The target is a universal stress protein from Fulvivirga sp., possibly a single domain of it.

Target sequence: MSKELKIVFATDFTDAADNAIQYGIDFSKALAGNELECYLVHAYKHFVPYNNTPAIPVIENESLKEELKTRLAERSNELQELIDVTPIFKRGNVTEVLEEIVADKAPDLIIMGTRERSAFERMTLGTHTAEVIKKVNCPVLAIPLEAEFKKLKNNIYSRL

Starting binder: MSEKVKELNKLLYSGSDYSKEEKIEYLKKLYKELKKIKKEKPEHARHLEIMMAIAEHFIEMLEQ

Folding the sequences together gives this model.
């Protein structure tokens, strides 16, 4: 059982996402020590509804896209002190992106925050959390910002 | 297996309609079911052990 524990962290760059990432790191290390393969994922979406009467398509600014891509890289670099993490920047809604990653990478666990709006996109991971939980074939820890975090130092499962 | 993953995810979701006591009860039941499936399907043992560890951890967190 020396296979690394494969973890996907979804982020919309909110405080809830940051709290969920820290919770997920602590939990994953309790399970598998430093034997972790981690991915930090941001699903970038534009506002162009196909089946509704769109007023005017929201044309995505390439500057905003590059800003978000830079933020993901910066966050990933900050996390390198704790985990070996690879950033993934993908276009699509968060549920579709996570389904694709599950199919491609077969992660053991997904970590995400709940019900926190993104300042940039006015869309949040929380509005998709129920959908992700129902659709992905991977355990999901959905952590709200108010969740009490408890360290697991003396409650370690040694079997992994 | 997909059914058990979905069941686990619903019990872990803090916004679900289950009471704390219901979550504990259902997680303990799920743990027993996963242990039985692990004996029946050893080719899935690692995945089931991860799910069992998650369930056990959350049970302990809720019982505090």
């Amino acid at each position: 059982m020396s296979k690394e524990l494969k973890i996907v962290f979804a982020t919309d760059f909110t405080d809830a996402a940051d709290n969920a990432i820290q919770y997920g790191i602590d939990f994953s290390k309790a399970l598998a020590g430093n034997e972790l393969e981690c991915y930090l994922v941001h699903a970038y979406k534009h506002f162009v509804p196909y089946n509704n009467t769109p007023a005017i398509p929201v044309i995505e600014n390439e500057s905003l896209k590059e800003e978000l891509k830079t933020r993901l890289a910066e966050r990933s670099n900050e996390l390198q002190e704790l985990i070996d993490v690879t950033p993934i920047f993908k276009r699509g809604n968060v549920t579709e992106v996570l389904e694709e990653i599950v199919a491609d990478k077969a992660p053991d666990l997904i970590i995400m925050g709940t019900r926190e709006r993104s300042a940039f996109e006015r869309m949040t991971l929380g509005t998709h959390t129920a959908e992700v939980i129902k659709k992905v074939n991977c355990p999901v820890l959905a952590i709200p910002l108010e969740a009490e975090f408890k360290k697991l130092k003396n409650n370690i499962y040694s079997r992994l | 297996m997909s059914e058990k993953v979905k069941e686990l995810n619903k019990l872990l979701y803090s916004g679900s309609d289950y009471s704390k006591e219901e979550k504990i009860e259902y997680l303990k039941k799920l743990y027993k079911e996963l242990k039985k499936i692990k004996k029946e399907k050893p080719e899935h043992a690692r995945h089931l052990e991860i799910m069992m560890a998650i369930a056990e951890h959350f049970i302990e967190m809720l019982e505090q």

All structures and outcomes here are computed predictions, not measurements.

Q: Is I50D predicted to leave the target bound more firmly than the incumbent does (the best design so far, here the starting binder)?

A: No, far less firmly. The binder's Ile50, in helix 3, packs against the target's Leu5, Asp108 and Leu160, whereas the variant cannot be placed reliably. Aspartate probably suffers from both losing hydrophobic contact and facing another negative charge.

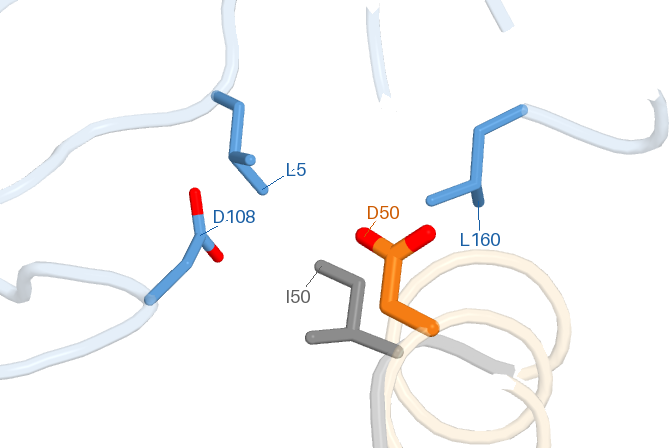
I50D overlaid on the earlier pose near target Leu5, Asp108 and Leu160, with the old side chain gray, the new one orange and target residues blue. Each close-up shows one of several predicted models, with close polar atoms joined by dashes; the text counts only contacts that most of the models share.

Q: Should the variant with I54K, E56D and H57F be considered a downgrade from the incumbent?

A: Yes, a large predicted downgrade. In the incumbent's helix 3, Ile54 contacts target Phe27 and Pro139, Glu56 forms a salt bridge with target Arg159, and His57 meets target Phe27 and Leu152. No dependable binding mode emerges for the variant. Lysine in a hydrophobic site is a plausible cause, but the three substitutions cannot be separated.

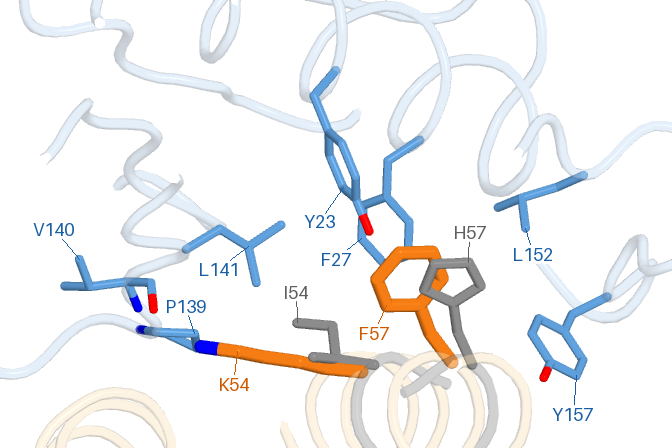
H57F and I54K overlaid on the earlier pose near target Phe27, Pro139 and Leu152.

Q: With R46I, H47V and I54L, would the binder be expected to hold the target more firmly?

A: Yes, more firmly, and this variant becomes the incumbent. Binder His47 only grazes target Asp108, while Val47 packs against target Pro139. Leu54 keeps target Phe27 and trades Pro139 for Leu141. Ile46 retains contact with target Lys3 but gives up arginine's salt bridge to Asp108 and hydrogen bond to the Glu4 backbone. Better nonpolar packing may outweigh those losses, though no single substitution can be credited.

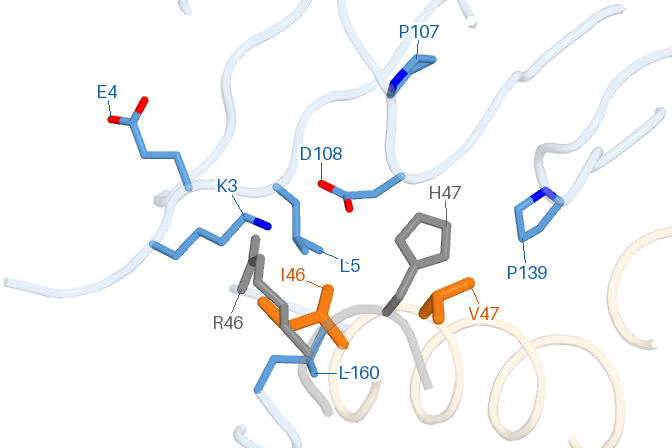
R46I and H47V with target Lys3, Glu4, Asp108 and Pro139.

Q: Is the version with K6R and L54I predicted to be a better binder than the incumbent?

A: Yes, it is the better binder in the model, and both substitutions carry forward. In binder helix 1, Lys6 scarcely reaches the target loop from Lys134 to Asn137. Arg6 lies along it and hydrogen-bonds to Asn137, as suits its broad, donor-rich tip. Binder Ile54 touches the same target residues as leucine, Phe27 and Leu141, so arginine is the likelier contributor, though it is not tested alone.

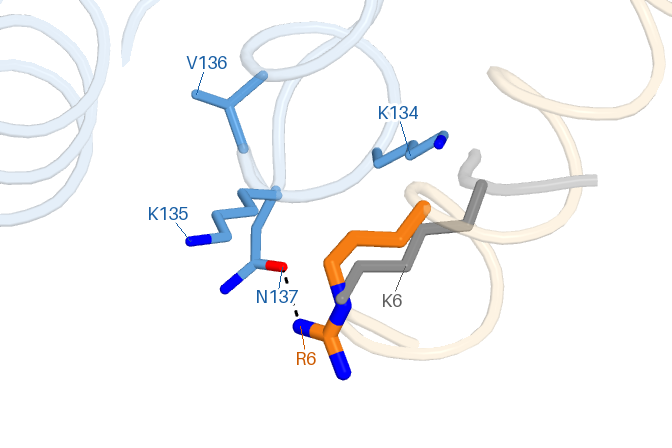
K6R beside target Lys134, Lys135, Val136 and Asn137.

Q: Does N9Q leave the target bound more firmly than the incumbent does?

A: No, predicted binding is much weaker. The binder's Asn9, in helix 1, hydrogen-bonds to the target backbone at Cys138 and Val140. Gln9 preserves the packing against target Ile133, Pro139 and Val140 but loses the Cys138 bond, and binder Ser2 and Val5 also lose contacts. One extra methylene seems to put the amide out of register.

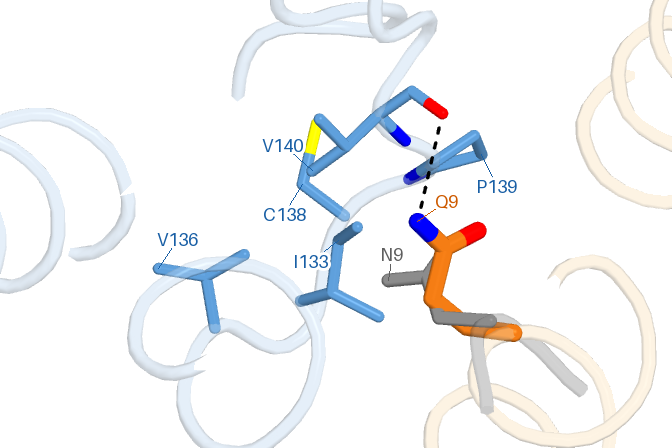
N9Q with target Ile133, Cys138, Pro139 and Val140.

Q: Would I50Q count as a downgrade from the incumbent?

A: Yes, a steep one in the prediction. Binder Ile50 now rests on target Asp108 and Pro139, and with glutamine the complex has no reliable arrangement. Since glutamine is neutral, charge repulsion cannot be the whole story at this position, which appears to need a hydrophobic side chain.

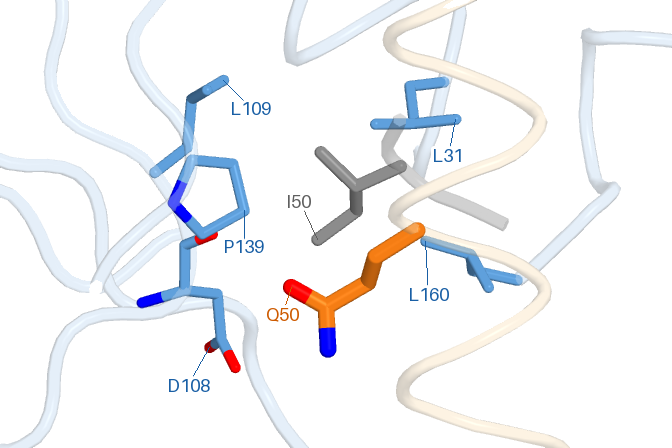
I50Q overlaid on the earlier pose near target Asp108, Leu109 and Pro139.

Q: If the binder carried S2T, R6F and Y13F, would it hold the target more firmly?

A: No, its modelled hold is far weaker, and its position becomes uncertain. In the incumbent's helix 1, Ser2 touches target Asn137, Arg6 hydrogen-bonds to it, and Tyr13 bonds to the target backbone at Val140 and Ala142. Phenylalanine has no side-chain donor, so either aromatic substitution could be costly.

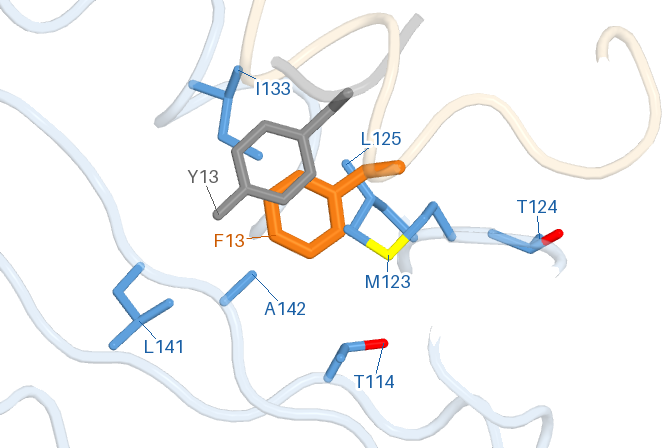
Y13F overlaid on the earlier pose near target Met123, Leu125, Ile133 and Ala142.

Q: Do I46T and I50L together make a better binder than the incumbent?

A: No, a far poorer one is predicted. Binder Thr46 touches target Lys3 just as isoleucine does. Leu50 stays against target Asp108 but swaps Pro139 for Leu109, while helix 1 loses contacts with target Asn137 and Lys134. Shape may matter at position 50 as well as hydrophobicity, although threonine could share the blame.

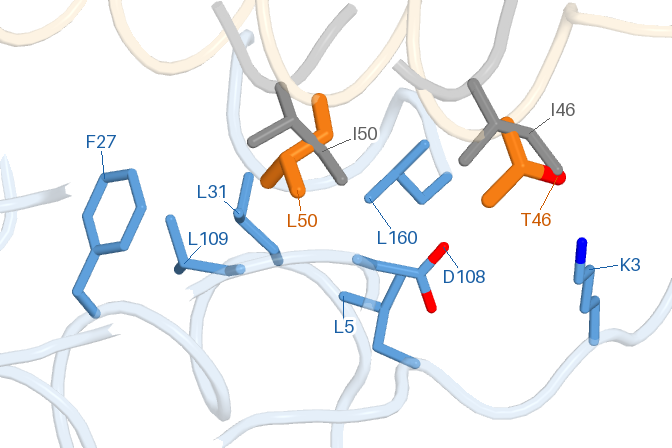
I50L and I46T with target Lys3, Asp108 and Leu109.

Q: Is the target expected to be bound more firmly with F58Y?

A: No, less firmly. Binder Phe58, in helix 3, packs against target Phe120 and Leu141. Tyr58 keeps both and adds hydrogen bonds to the Val140 and Ala142 backbone. Those are the residues that binder Tyr13 bonds to in the incumbent, so a second hydroxyl may be redundant and costly to bury. Binder Leu62 and Gln64 also lose contacts.

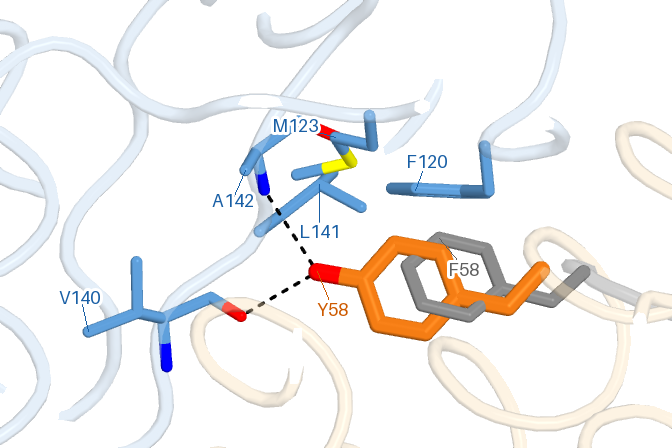
F58Y with target Phe120, Val140, Leu141 and Ala142.

Q: Should the combination of N9T and S16N be regarded as a downgrade?

A: Yes, a major predicted downgrade, with no trustworthy placement on the target. Binder Ser16 sits in a loop and merely brushes target Arg122, whereas Asn9 bonds to the target backbone at Cys138 and Val140. Suspicion therefore falls on threonine, which is shorter and lacks the amide, though this variant does not isolate it.

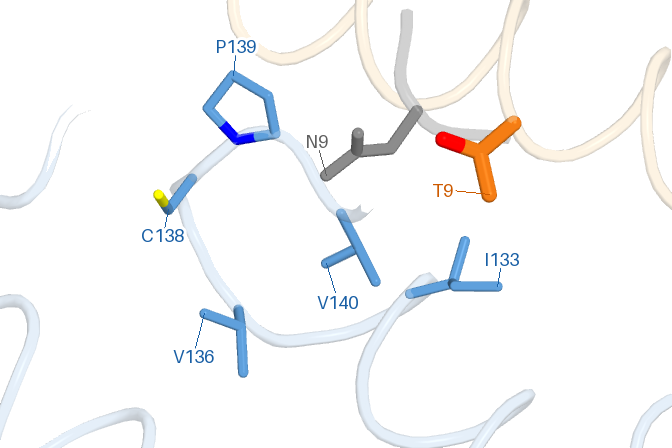
N9T with target Ile133, Cys138, Pro139 and Val140.

Q: Would the binder hold on more firmly with L62F?

A: No, much less firmly according to the prediction. Near the end of binder helix 3, leucine and phenylalanine both touch target Phe120 and Glu121, so the local contacts do not explain the drop. Farther off, binder Arg6 loses its packing on target Lys134, Lys135 and Val136, suggesting that the larger ring shifts how the binder sits.

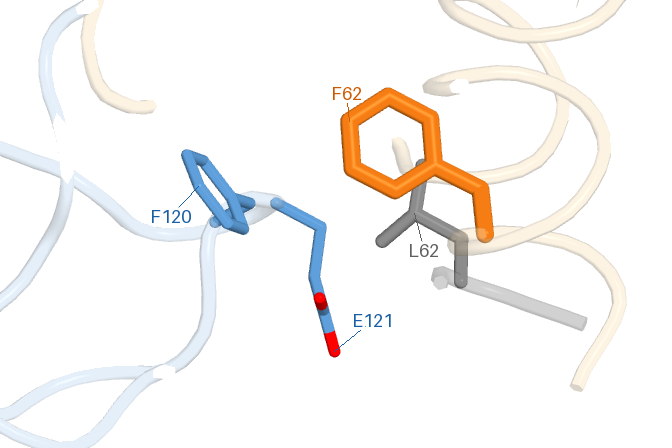
L62F beside target Phe120 and Glu121.

Q: Is the version with V5P, N9Y and E49D a better binder than the incumbent?

A: No, it is predicted to be much poorer, and its docking is unresolved. In the incumbent, Val5 lies against target Asn137 and Cys138, Asn9 bonds to the target backbone, and Glu49 forms a salt bridge with target Arg159. Proline could distort helix 1, tyrosine could crowd the asparagine site, and aspartate has less reach. Any of these might contribute.

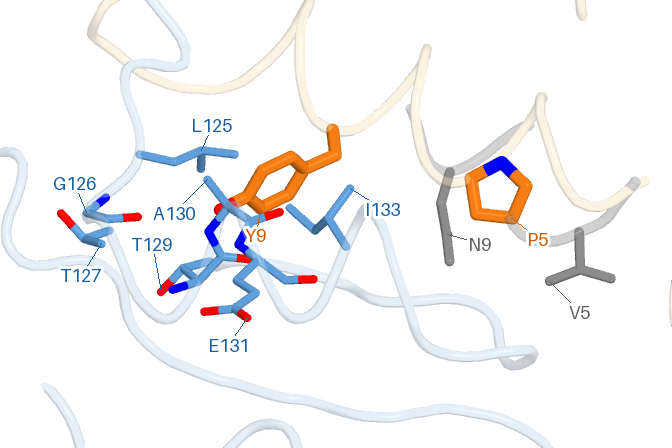
N9Y and V5P overlaid on the earlier pose, with target Leu125, Thr129 and Ile133 among the residues drawn.

Q: Do K10R, M52Q and I54F leave the target bound more firmly?

A: No, the computed binding is far weaker. Binder Lys10 touches target Lys134, but Arg10 finds no lasting partner, and binder position 52 hardly meets the target either way. Phe54 adds target Leu109, Pro139 and Val140 to isoleucine's Phe27 and Leu141, while binder Met51 loses Pro139. The ring may be crowding its neighbors, though its effect is not isolated.

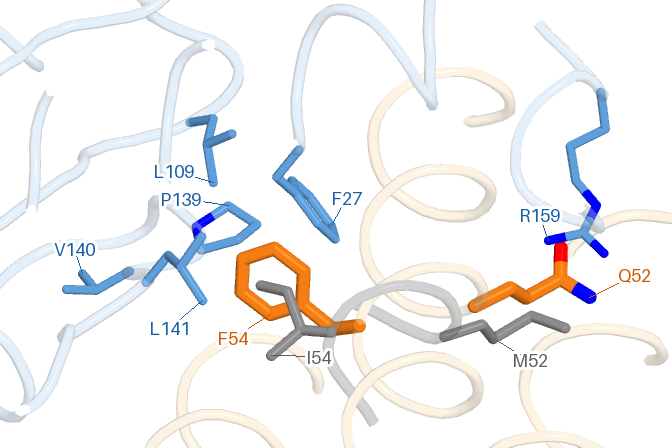
I54F and M52Q with target Phe27, Pro139, Leu141 and Arg159.

Q: Is the variant with N9Q, Y13A and A53I a downgrade from the incumbent?

A: Yes, a severe one in the model, which finds no convincing complex. N9Q is already unfavorable alone. Y13A also removes the ring that fits among target Met123, Leu125, Ile133 and Ala142, and A53I adds bulk where the binder meets target Ile156. The separate cost of these two is unknown.

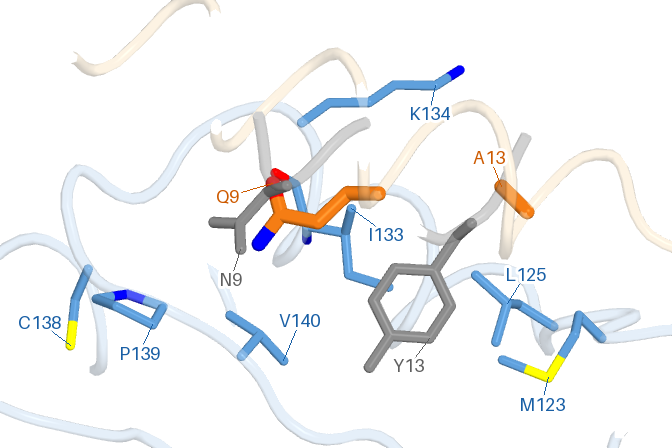
N9Q and Y13A overlaid on the earlier pose near target Met123, Leu125, Ile133 and Val140.

Q: Given I46W, would the binder be expected to grip the target more firmly?

A: No, far less firmly. Binder Ile46 touches only target Lys3, while Trp46 also reaches Glu4, Leu5, Asp108 and Leu160 and hydrogen-bonds to Asp108. Yet binder Arg6 slips off target Lys134 and Lys135. Accommodating the rigid indole may disturb the fit elsewhere, so a wider local footprint need not help.

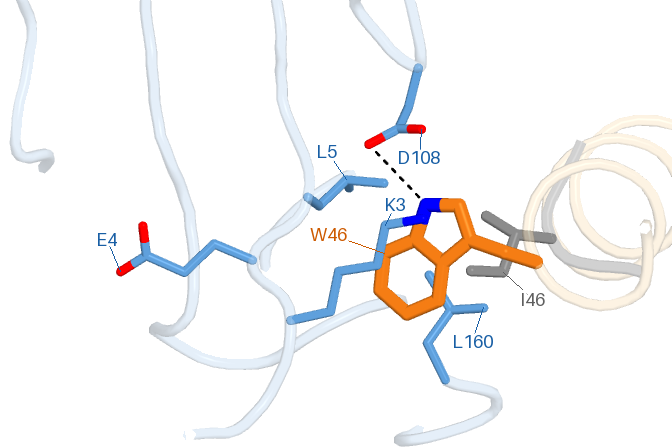
I46W with target Lys3, Glu4, Leu5, Asp108 and Leu160.

Q: Do N9S, Y13F and L62K give a better binder than the incumbent?

A: No, a much poorer one by prediction, with no settled position on the target. Binder Asn9 and Tyr13 lose the amide and hydroxyl suited to bonding with the target backbone from Cys138 to Ala142. Lysine also replaces binder Leu62 beside target Phe120 and Glu121. The missing polar groups are a likely cause, but remain confounded with that change.

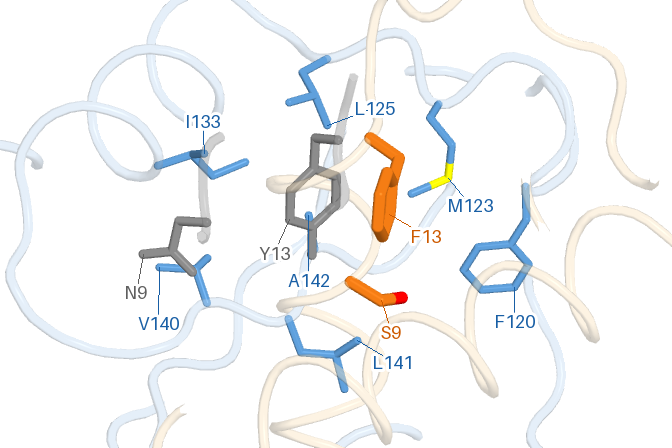
Y13F and N9S overlaid on the earlier pose near target Ile133, Val140 and Ala142.

Q: Does I46R leave the target bound more firmly than the incumbent does?

A: Yes, more firmly in the prediction, and it becomes the incumbent. Binder Ile46 offers only contact with target Lys3. Arg46 restores the salt bridge to target Asp108 and the hydrogen bond to the Glu4 backbone, and binder His57 gains a bond to target Tyr157. A flexible cation appears to suit this acidic spot, which suggests that the earlier variant containing R46I improved despite that substitution.

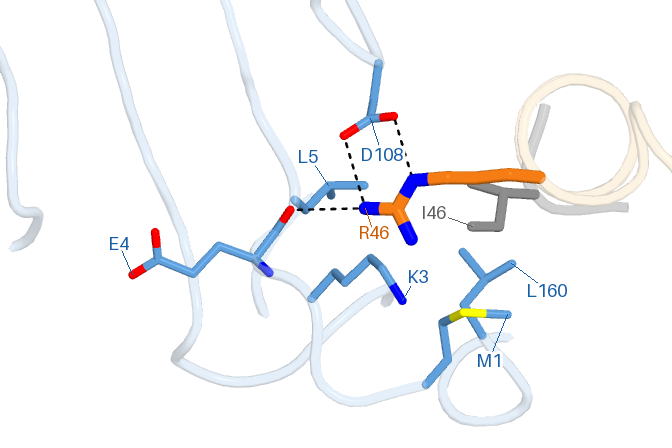
I46R with target Lys3, Glu4 and Asp108.

This variant is the best overall. It is predicted to bind far better than the starting design, with a confidently modelled interface. Positions 46 and 54 have returned to their original residues, leaving K6R and H47V as the only net substitutions.

Final binder: MSEKVRELNKLLYSGSDYSKEEKIEYLKKLYKELKKIKKEKPEHARVLEIMMAIAEHFIEMLEQ

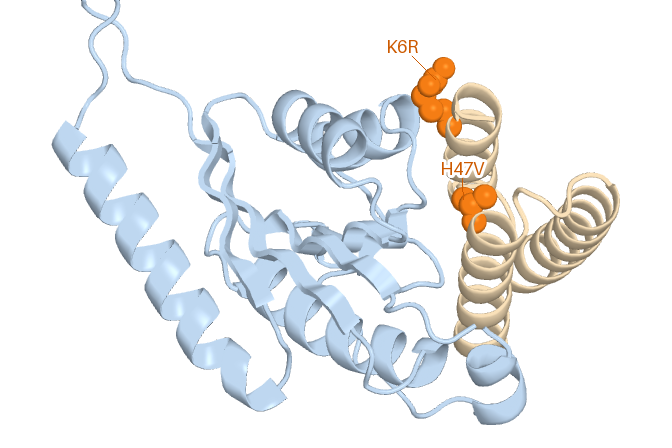
The whole final complex, with the target pale blue, the binder pale orange and side chains that differ from the start as orange spheres.

On binder helix 1, the predictions favor precisely placed hydrogen-bonding groups. Asn9 has the right length for the target backbone at Cys138 and Val140. Tyr13 appears to supply both a ring for the patch around target Ile133 and bonds to Val140 and Ala142, while Arg6 follows the target loop to Asn137.

On binder helix 3, they favor Arg46 opposite target Asp108, followed by hydrophobic side chains of fitting size: Val47 and Ile50 against target Pro139, Ile54 against Leu141, Phe58 against Phe120 and Leu141, and Leu62 beside Glu121. Binder His57 adds packing and hydrogen bonds at target Tyr23 and Tyr157.

The predictions disfavor replacing Asn9, putting polar residues at position 50, adding a hydroxyl at 58, and introducing bulky rings at 46, 62 and possibly 54. Extra contacts at one position repeatedly come with losses at another, so the favored side chains are those that fit without disturbing the rest of the interface.